Changing a nanobody against a Salmonella exoribonuclease

The target is a 3'-5' exoribonuclease from Salmonella enterica.

Target sequence: MTDVFVYVFPLSKKTNAAPACFSAVFFDGLQGGFGNDFYIQVDVESSRQAGLDVSQELLRAAMKSGANGNSVFSGENRCSLRLALHALLGFLFVKPETAALKTSPDSLRIWTNSPSIMSAALQCFGLDEKWNVHPLDFQTIVTAGDLLGLKEPNFSSTEPVEIAREHATYLAELLHRLNQKKRLSVVK

Starting nanobody, numbered sequentially rather than by an antibody scheme: QVQLQESGGGLVQAGGSLRLSCAASGRTFSTYTMGWFRQAPGKEREFVTAITGSDGSTNYADSVKGRFTISRDNAKNTAYLQMNSLKPEDTAVYYCAGVGPRSGSDSGKNLYWGQGTQVTVSS

Folding the sequences together gives this model.
């Protein structure tokens, strides 16, 4: 089983919010290792032209984010929403030998902080037909983690790839605890 | 480090054809999504087409559908843009872009741009 966490930085509170960026990281949900990661900034005007929603307040916050004062919208990693989505899909659906995980299985499990924003963005360009998995909603999993004794997650990073890694780390701990409970329930 | 080099630009009469190439050095393209953008004088850079590395899926801007075809040759680390039925409105600098996984020796960089190649379509 190959796991990937996709983090979306939203530019509004609506389900069709424009993404400021995408980040993603492959991880081993049982062993805790990380594989390849991905990061792309999205040109806001391309998202507006596609009909996605932008909050001026959240846009200003995104422009000020970053541990070293860099704007999410500066630098060489910014492109149109269309290219960003194509690139994300290409990253997610690589052949297993290119995922850079030693124990990569044949199947892929996708987790995200926002399934609705992902769906709305993909639908702008008919790319949702390539999104052939049902992504797992991270917020739903936080409730399960509380029931298993995990502390509520405290995500401290402002760097999008590190945010994705923090989410993946929480998921790996949750999956580890679920596996331990499964072993205990089968004890003879 | 990945470097992208475009070639194949030039002057062509309306209705003619050109084939642009984008060659990458240093790394395998098989995980890269390759794209073409163009910028006419006084306009913003606009998306033309993209092709994924994983399954070769393509996407085209409406203005070029049916006239332009993107392809790739992973053995040569090269993407191609076949441009047919060219119009004066296609006159622009054409840029290749590549997006791949971020990790590795490239200091985390995963988006690369070429220098651009001029295409001029005369009436």
């Amino acid at each position: 089983m190959t796991d990937v966490f996709v983090y979306v930085f939203p530019l509004s509170k609506k389900t069709n919010a424009a993404p400021a960026c995408f980040s993603a990281v492959f991880f081993d949900g049982l062993q805790g290792g990380f594989g390849n990661d991905f990061y792309i900034q999205v040109d806001v005007e391309s998202s507006r032209q596609a009909g996605l929603d932008v909050s001026q307040e959240l846009l200003r916050a995104a422009m000020k984010s970053g541990a070293n004062g860099n704007s999410v919208f500066s630098g060489e990693n910014r492109c149109s929403l269309r290219l960003a989505l194509h690139a994300l899909l290409g990253f997610l659906f690589v052949k297993p030998e290119t995922a850079a995980l030693k124990t990569s299985p044949d199947s892929l499990r996708i987790w995200t902080n926002s399934p609705s924003i992902m769906s709305a963005a993909l639908q702008c360009f008919g790319l949702d037909e390539k999104w052939n998995v049902h992504p797992l909603d991270f917020q739903t999993i936080v409730t399960a983690g509380d029931l298993l004794g995990l502390k509520e997650p405290n995500f401290s990073s402002t760097e999008p790839v590190e945010i994705a890694r923090e989410h993946a780390t929480y998921l790996a701990e949750l999956l580890h605890r679920l596996n331990q409970k499964k072993r205990l329930s089968v004890v003879k | 480090q990945v470097q992208l080099q475009e070639s194949g630009g030039g002057l062509v009469q309306a209705g003619g054809s050109l084939r642009l190439s984008c060659a990458a050095s240093g790394r395998t393209f098989s995980t890269y999504t390759m794209g073409w953008f163009r910028q006419a004088p006084g306009k913003e850079r606009e998306f033309v087409t993209a092709i994924t590395g994983s399954d070769g899926s393509t996407n085209y801007a409406d203005s070029v559908k049916g006239r332009f075809t993107i392809s790739r040759d992973n053995a040569k680390n090269t993407a191609y843009l076949q441009m047919n039925s060219l119009k004066p409105e296609d006159t622009a600098v054409y840029y290749c872009a590549g997006v791949g996984p971020r990790s590795g020796s490239d200091s985390g960089k995963n988006l690369y741009w070429g220098q651009g190649t001029q295409v001029t379509v005369s009436s």

All structures and outcomes here are computed predictions, and none comes from an assay.

The starting nanobody is the first incumbent, the design to beat. Its Thr33, in CDR1, rests against His86 and Ala87 on a target helix. Assess whether changing threonine 33 to valine damages predicted binding.

Prediction: It does; binding suffers badly. The mutant cannot be placed reliably on the target. Valine has nearly the shape of threonine, so the missing hydroxyl probably matters.

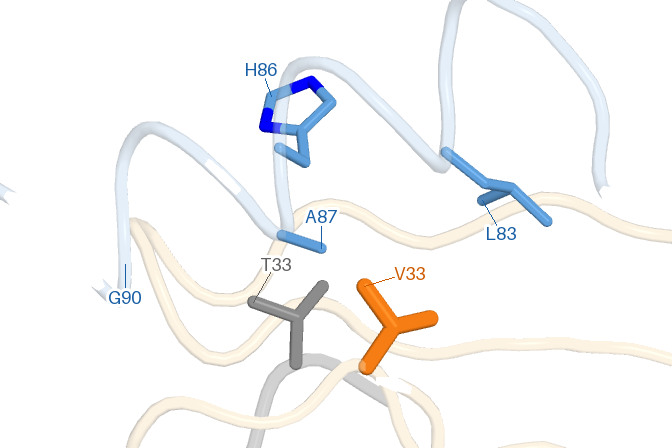
Threonine 33 to valine near target Leu83, His86, Ala87 and Gly90, with the old side chain gray, the new one orange and target residues blue. Dashes in these pictures mark polar contacts in a single prediction; the description keeps to bonds found in a majority of the models.

In CDR3, Arg102 pairs backbone to backbone with target Asp37 and forms a salt bridge to it. It also touches target Val161 and lies near the like-charged Arg165. Does changing arginine 102 to asparagine help or hurt?

Prediction: Neither. Asn102 keeps the backbone pairing, hydrogen bonds to target Asp37 and touches Phe38. Losing the salt bridge may be offset by relief from charge repulsion.

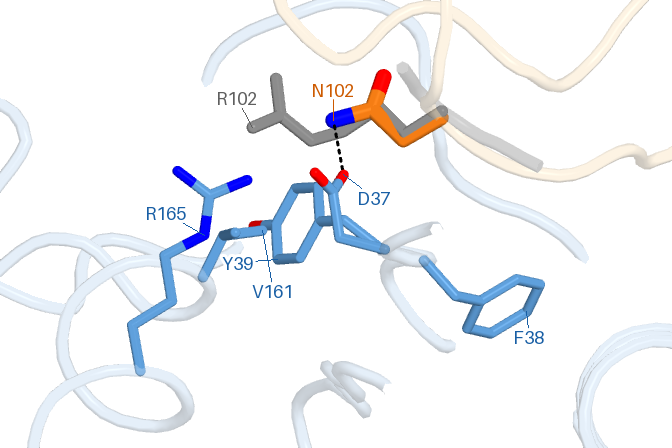
Arginine 102 to asparagine, with target Asp37, Phe38, Tyr39, Val161 and Arg165.

Thr33 meets target His86 and Ala87, while CDR3's Pro101 lies against target Phe91. Is the binder improved by changing threonine 33 to leucine and proline 101 to lysine?

Prediction: It appears not; binding worsens greatly. No dependable complex emerges. Leucine may crowd the target helix, and lysine replaces a rigid nonpolar ring with a flexible charged chain, but their effects cannot be separated.

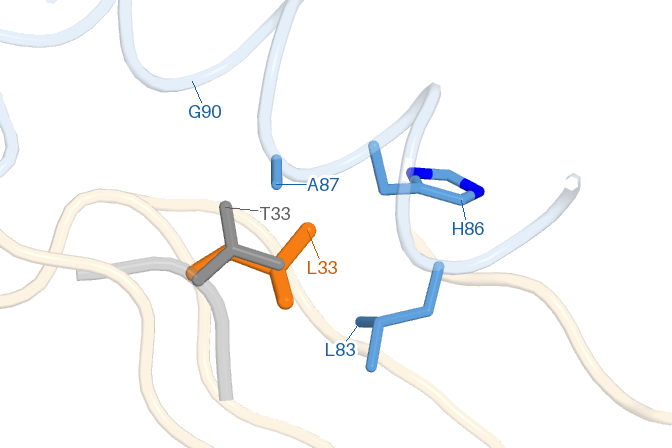
Threonine 33 to leucine, with target Leu83, His86, Ala87 and Gly90.

Thr52, in CDR2, sits against Gly90 of the same target helix. Would the threonine 52 to isoleucine mutant be a stronger or a weaker candidate?

Prediction: Weaker, it seems. Its position on the target is uncertain. A glycine lets neighbors approach the helix backbone closely, and the larger, wholly nonpolar isoleucine may fit that space poorly.

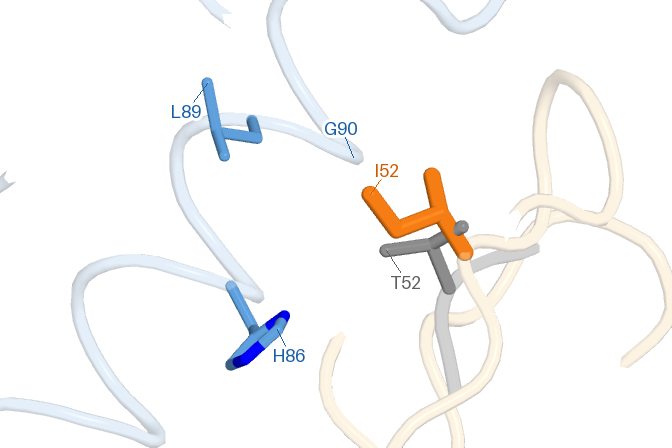
Threonine 52 to isoleucine, with target His86, Leu89 and Gly90.

Leu111, in CDR3, touches target Ile40, Asn77 and Arg78. Suppose leucine 111 were changed to arginine, along with threonine 33 to methionine beside target His86 and Ala87. Would this be a poorer binder?

Prediction: Yes, a much poorer one. The modelling settles on no trustworthy arrangement. Arg111 could be repelled by target Arg78, and Met33 could be too long. Either might account for the result.

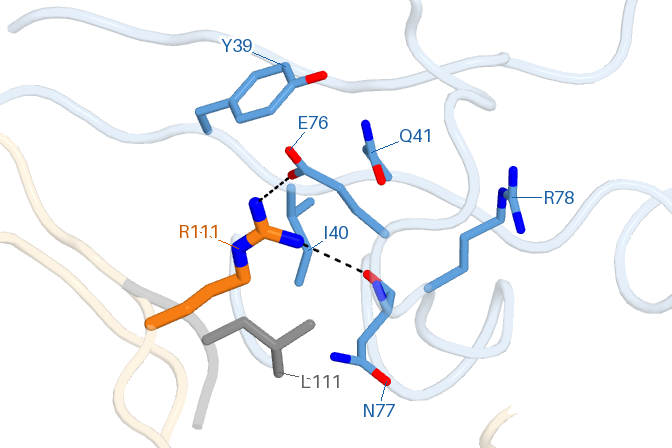
Leucine 111 to arginine, with target Tyr39, Ile40, Gln41, Glu76, Asn77 and Arg78.

CDR3's Asn110 hydrogen bonds to target Asn77 and to the backbone of target Tyr39. Does the nanobody bind better with asparagine 110 changed to threonine?

Prediction: Yes, better. Thr110 preserves those bonds, and its backbone now also bonds to target Asn77. Elsewhere, the binder's Ser103 engages target Asn36 and Asp37, and its Ser54 bonds to the backbone of target Phe93, although Leu111 leaves target Ile40. The shorter, branched side chain may seat CDR3 more snugly. This mutant becomes the incumbent.

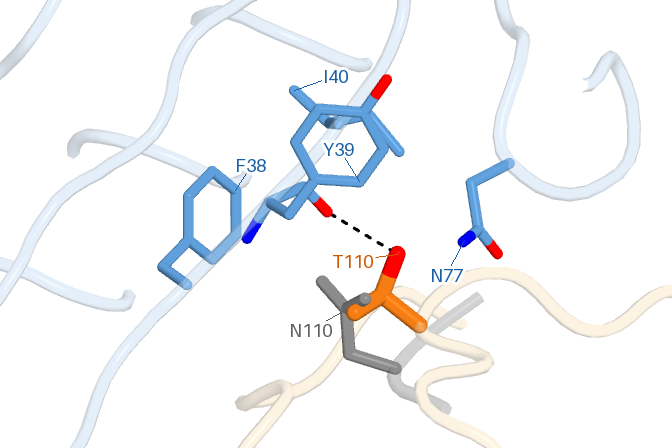
Asparagine 110 to threonine, with target Phe38, Tyr39, Ile40 and Asn77.

Arg102 now contacts target Asp37, Phe38 and Val161, while Thr110 links target Tyr39 and Asn77. Assess whether changing arginine 102 to tyrosine and threonine 110 to serine damages predicted binding.

Prediction: It does, severely. No credible binding geometry is found. Tyrosine brings a bulky ring and no charge to target Asp37, while serine lacks the methyl that may steady position 110. Neither can be blamed alone.

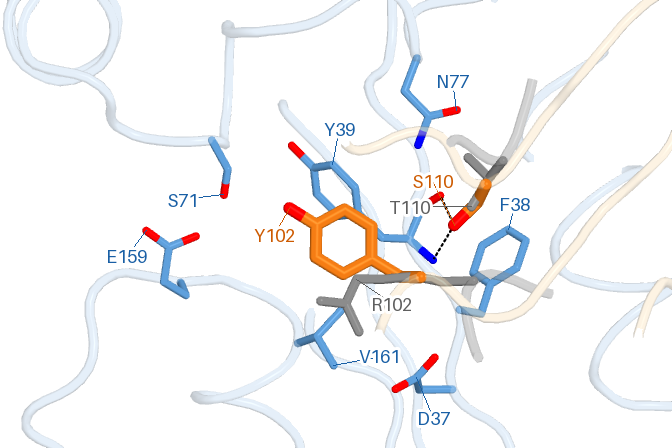
Arginine 102 to tyrosine and threonine 110 to serine, with target Asp37, Phe38, Tyr39, Ser71, Asn77, Glu159 and Val161.

Thr33 still touches target His86 and Ala87, and Arg102 still bridges to target Asp37. Does combining threonine 33 to valine with arginine 102 to serine help or hurt?

Prediction: It hurts a great deal. The mutant has no reliable placement. Val33 alone did as much in the starting design, so it is the likely cause, and little is learned about Ser102.

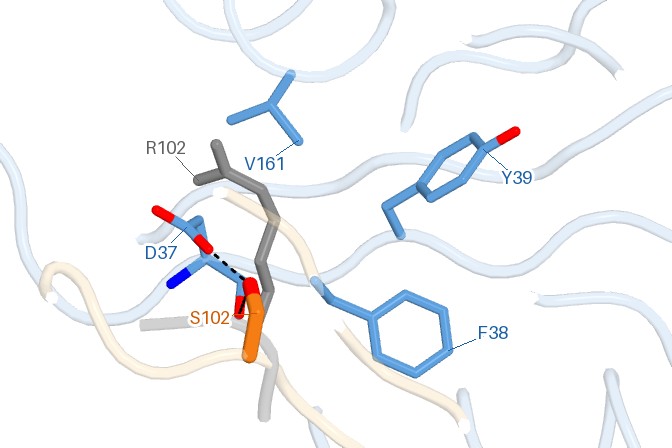
Arginine 102 to serine, with target Asp37, Phe38, Tyr39 and Val161.

Ser54, in CDR2, nestles against target Gly90, Phe93 and Val94 and bonds to the Phe93 backbone. Is the binder improved by changing serine 54 to glutamate?

Prediction: It appears not; binding worsens. Glu54 touches target Ala99 instead. The binder's Thr31 reaches target Pro96 and its Thr33 bonds to the backbone of target His86, but its Ser103 lets go of target Asn36 and Asp37. The long, charged side chain probably cannot use serine's niche and shifts the nanobody.

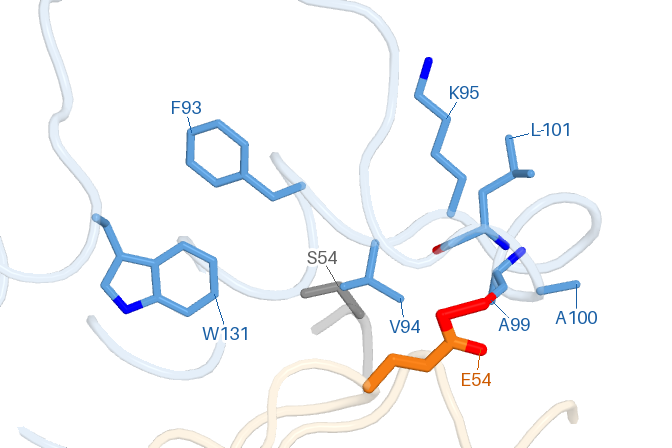
Serine 54 to glutamate, with target Phe93, Val94, Lys95, Ala99, Ala100, Leu101 and Trp131.

CDR3's Val99 sits among target Phe38, Ile40, Leu83 and Ala87. Would the valine 99 to glutamate mutant be a stronger or a weaker candidate?

Prediction: Far weaker, it seems. A convincing complex no longer forms in the model. This patch between the target's strand and helix is hydrophobic, and burying a carboxylate there is probably costly.

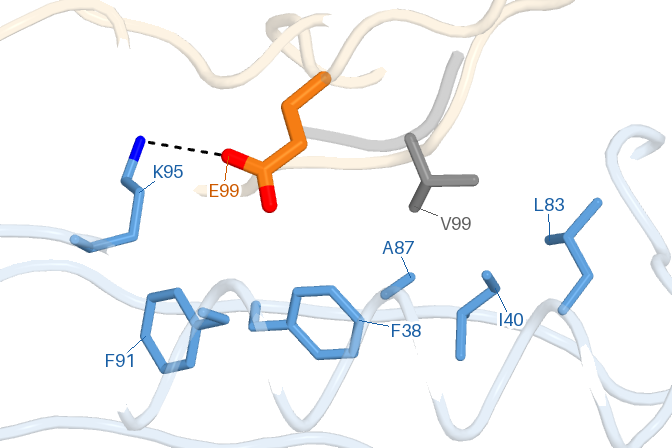
Valine 99 to glutamate, with target Phe38, Ile40, Leu83, Ala87, Phe91 and Lys95.

Thr110 hydrogen bonds to target Asn77 and the Tyr39 backbone. Suppose threonine 110 were changed to methionine. Would this be a poorer binder?

Prediction: Yes, far poorer. Where it would sit is unclear. Methionine is longer than asparagine or threonine and cannot donate a side-chain hydrogen bond, which suggests the site needs a compact polar residue.

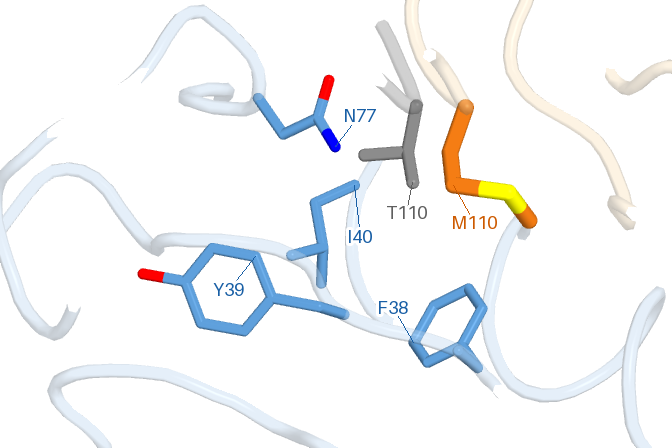
Threonine 110 to methionine, with target Phe38, Tyr39, Ile40 and Asn77.

Ser57, in CDR2, touches target Trp131. Does the nanobody bind better with serine 57 changed to arginine?

Prediction: Yes, better. Arg57 stays against target Trp131 and adds a hydrogen bond to the Lys130 backbone. Arginine's reach and its ability to lie along an aromatic ring may explain the gain. It comes even though the binder's Ser54 loses contacts with target Phe93 and Val94, and its Ser103 loses a bond to target Asp37. This is the new incumbent.

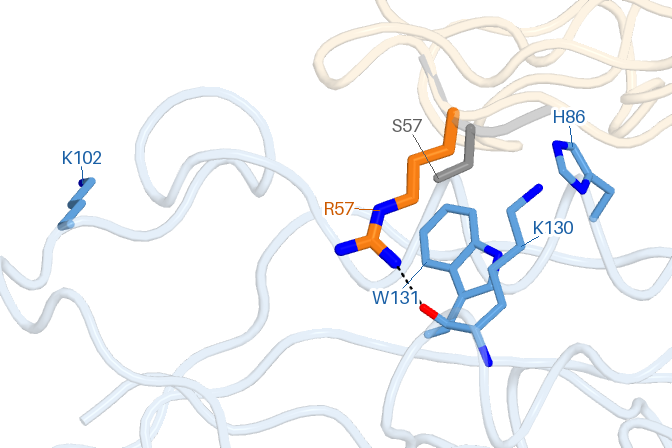
Serine 57 to arginine, with target His86, Lys102, Lys130 and Trp131.

Also in CDR2, Ala50 and Asn59 both touch target His86, and Asn59 hydrogen bonds to target Arg82. Assess whether changing alanine 50 to threonine and asparagine 59 to aspartate damages predicted binding.

Prediction: It doesn't; binding improves. Thr50 remains against target His86, while Asp59 bonds to that histidine and forms salt bridges with target Arg82 and Lys130. The binder's Trp113 now meets target Leu83 and its Ser103 regains the bond to target Asp37, though its Tyr60 releases target Arg82. An acid between basic residues is a plausible explanation, but neither change is tried alone. Both are carried forward in the incumbent.

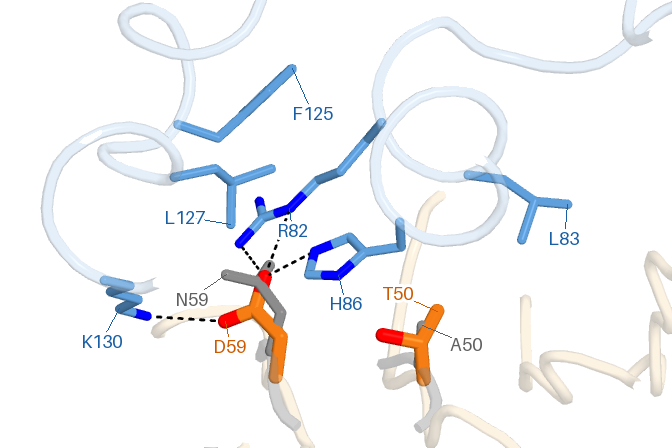
Asparagine 59 to aspartate and alanine 50 to threonine, with target Arg82, Leu83, His86, Phe125, Leu127 and Lys130.

CDR3's Gly108 bonds through its backbone to target Asn77. Does changing glycine 108 to asparagine help or hurt?

Prediction: Neither. Asn108 makes the same backbone bond, and its side chain adds no contact. The binder's Arg102 leaves target Phe38, and its Ser103 loses bonds to target Asn36 and Asp37, with no evident cost. The incumbent keeps glycine.

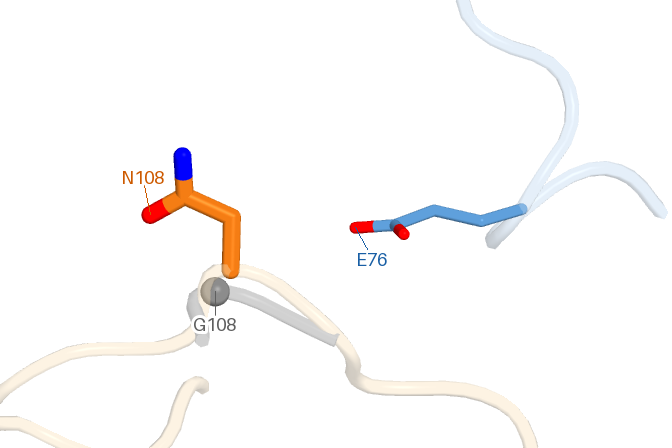
Glycine 108 to asparagine, with target Glu76.

Thr33 continues to lie against target His86 and Ala87. Is the binder improved by changing threonine 33 to serine?

Prediction: It appears not; binding worsens. Ser33 only grazes target Gly90. The binder's Thr52 loses target Gly90 and its Val99 loses target Leu83, despite new contacts by its Thr31 and Pro101. Serine keeps the hydroxyl and valine kept the methyl, so this site seems to need both.

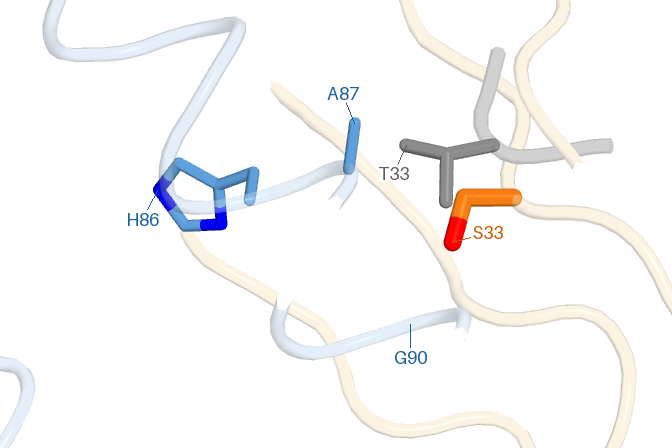
Threonine 33 to serine, with target His86, Ala87 and Gly90.

In CDR3, Gly100 just brushes target Phe38, and Gly108 bonds to target Asn77. Would a mutant combining glycine 100 to valine with glycine 108 to asparagine be a stronger or a weaker candidate?

Prediction: Weaker, it seems. Asn108 keeps the backbone bond, but Val100 finds no lasting contact. The binder's Arg57 gains target Phe93, while its Asp59, Val99 and Arg102 lose their links to target Arg82, Leu83 and Phe38, respectively. Since Asn108 alone was neutral, valine is the likelier cause, perhaps because it restricts a loop shape that glycine allows.

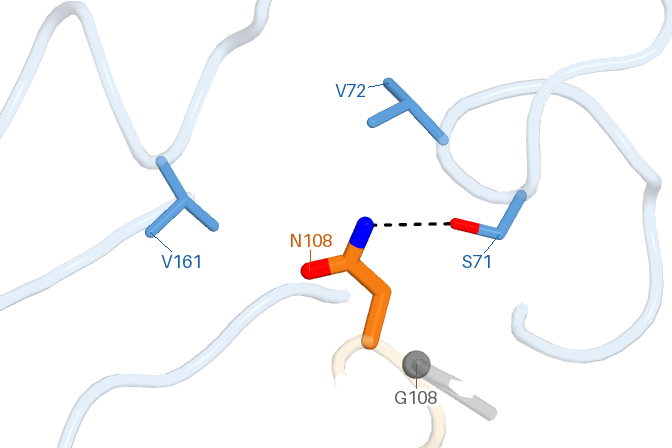
Glycine 108 to asparagine, with target Ser71, Val72 and Val161.

Ala97, at the base of CDR3, makes only slight contact with target Leu83. Suppose alanine 97 were changed to methionine. Would this be a poorer binder?

Prediction: Yes, a poorer one. Met97 engages target Leu83 no more than alanine did. The binder's Pro101 reaches target Asn36, but its Val99 loses target Leu83 and its Ser103 loses bonds to target Asn36 and Asp37. The extra bulk probably displaces CDR3.

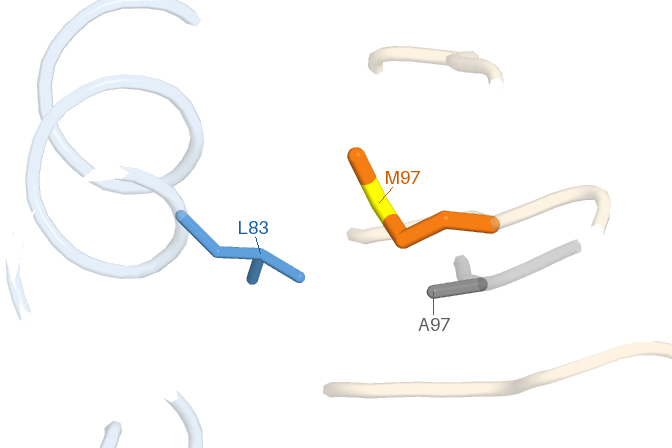
Alanine 97 to methionine, with target Leu83.

The best design overall carries alanine 50 to threonine, serine 57 to arginine, asparagine 59 to aspartate and asparagine 110 to threonine. It is predicted to bind far better than the start, with moderate confidence in the modelled interface.

Final sequence: QVQLQESGGGLVQAGGSLRLSCAASGRTFSTYTMGWFRQAPGKEREFVTTITGSDGRTDYADSVKGRFTISRDNAKNTAYLQMNSLKPEDTAVYYCAGVGPRSGSDSGKTLYWGQGTQVTVSS

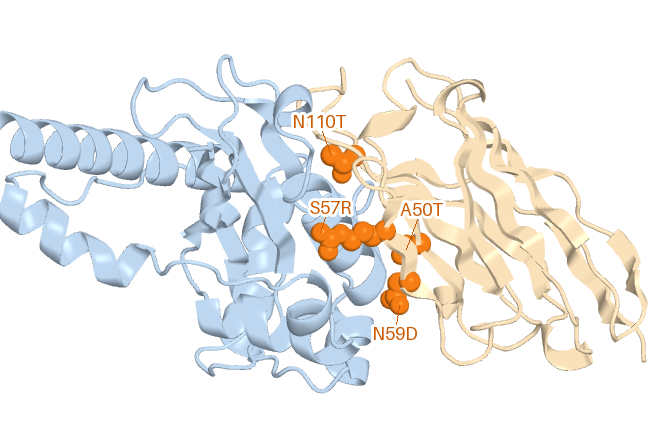
The whole final complex, with the target pale blue, the binder pale orange and side chains that differ from the start as orange spheres.

Along the target helix bearing His86 and Gly90, the predictions favor small binder residues: threonine at 33 and 52, and serine at 54. They favor nonpolar Val99 in the target's hydrophobic patch around Phe38, Ile40, Leu83 and Ala87. Long Arg57 suits target Trp131, although its bond to the Lys130 backbone is absent from the final model. Acidic Asp59, tried only with Thr50, complements target Arg82 and Lys130.

At the target's Asp37 to Tyr39 strand and Asn77 loop, the predictions favor hydrogen bonding, through the binder's backbone at 102 and 108, its Ser103 and its compact, polar Thr110. Asparagine is tolerated at 102 or 108. The predictions argue against replacing Thr33, against glutamate at 54 or 99, against larger nonpolar side chains at 52, 97 or 110, and probably against valine in place of Gly100.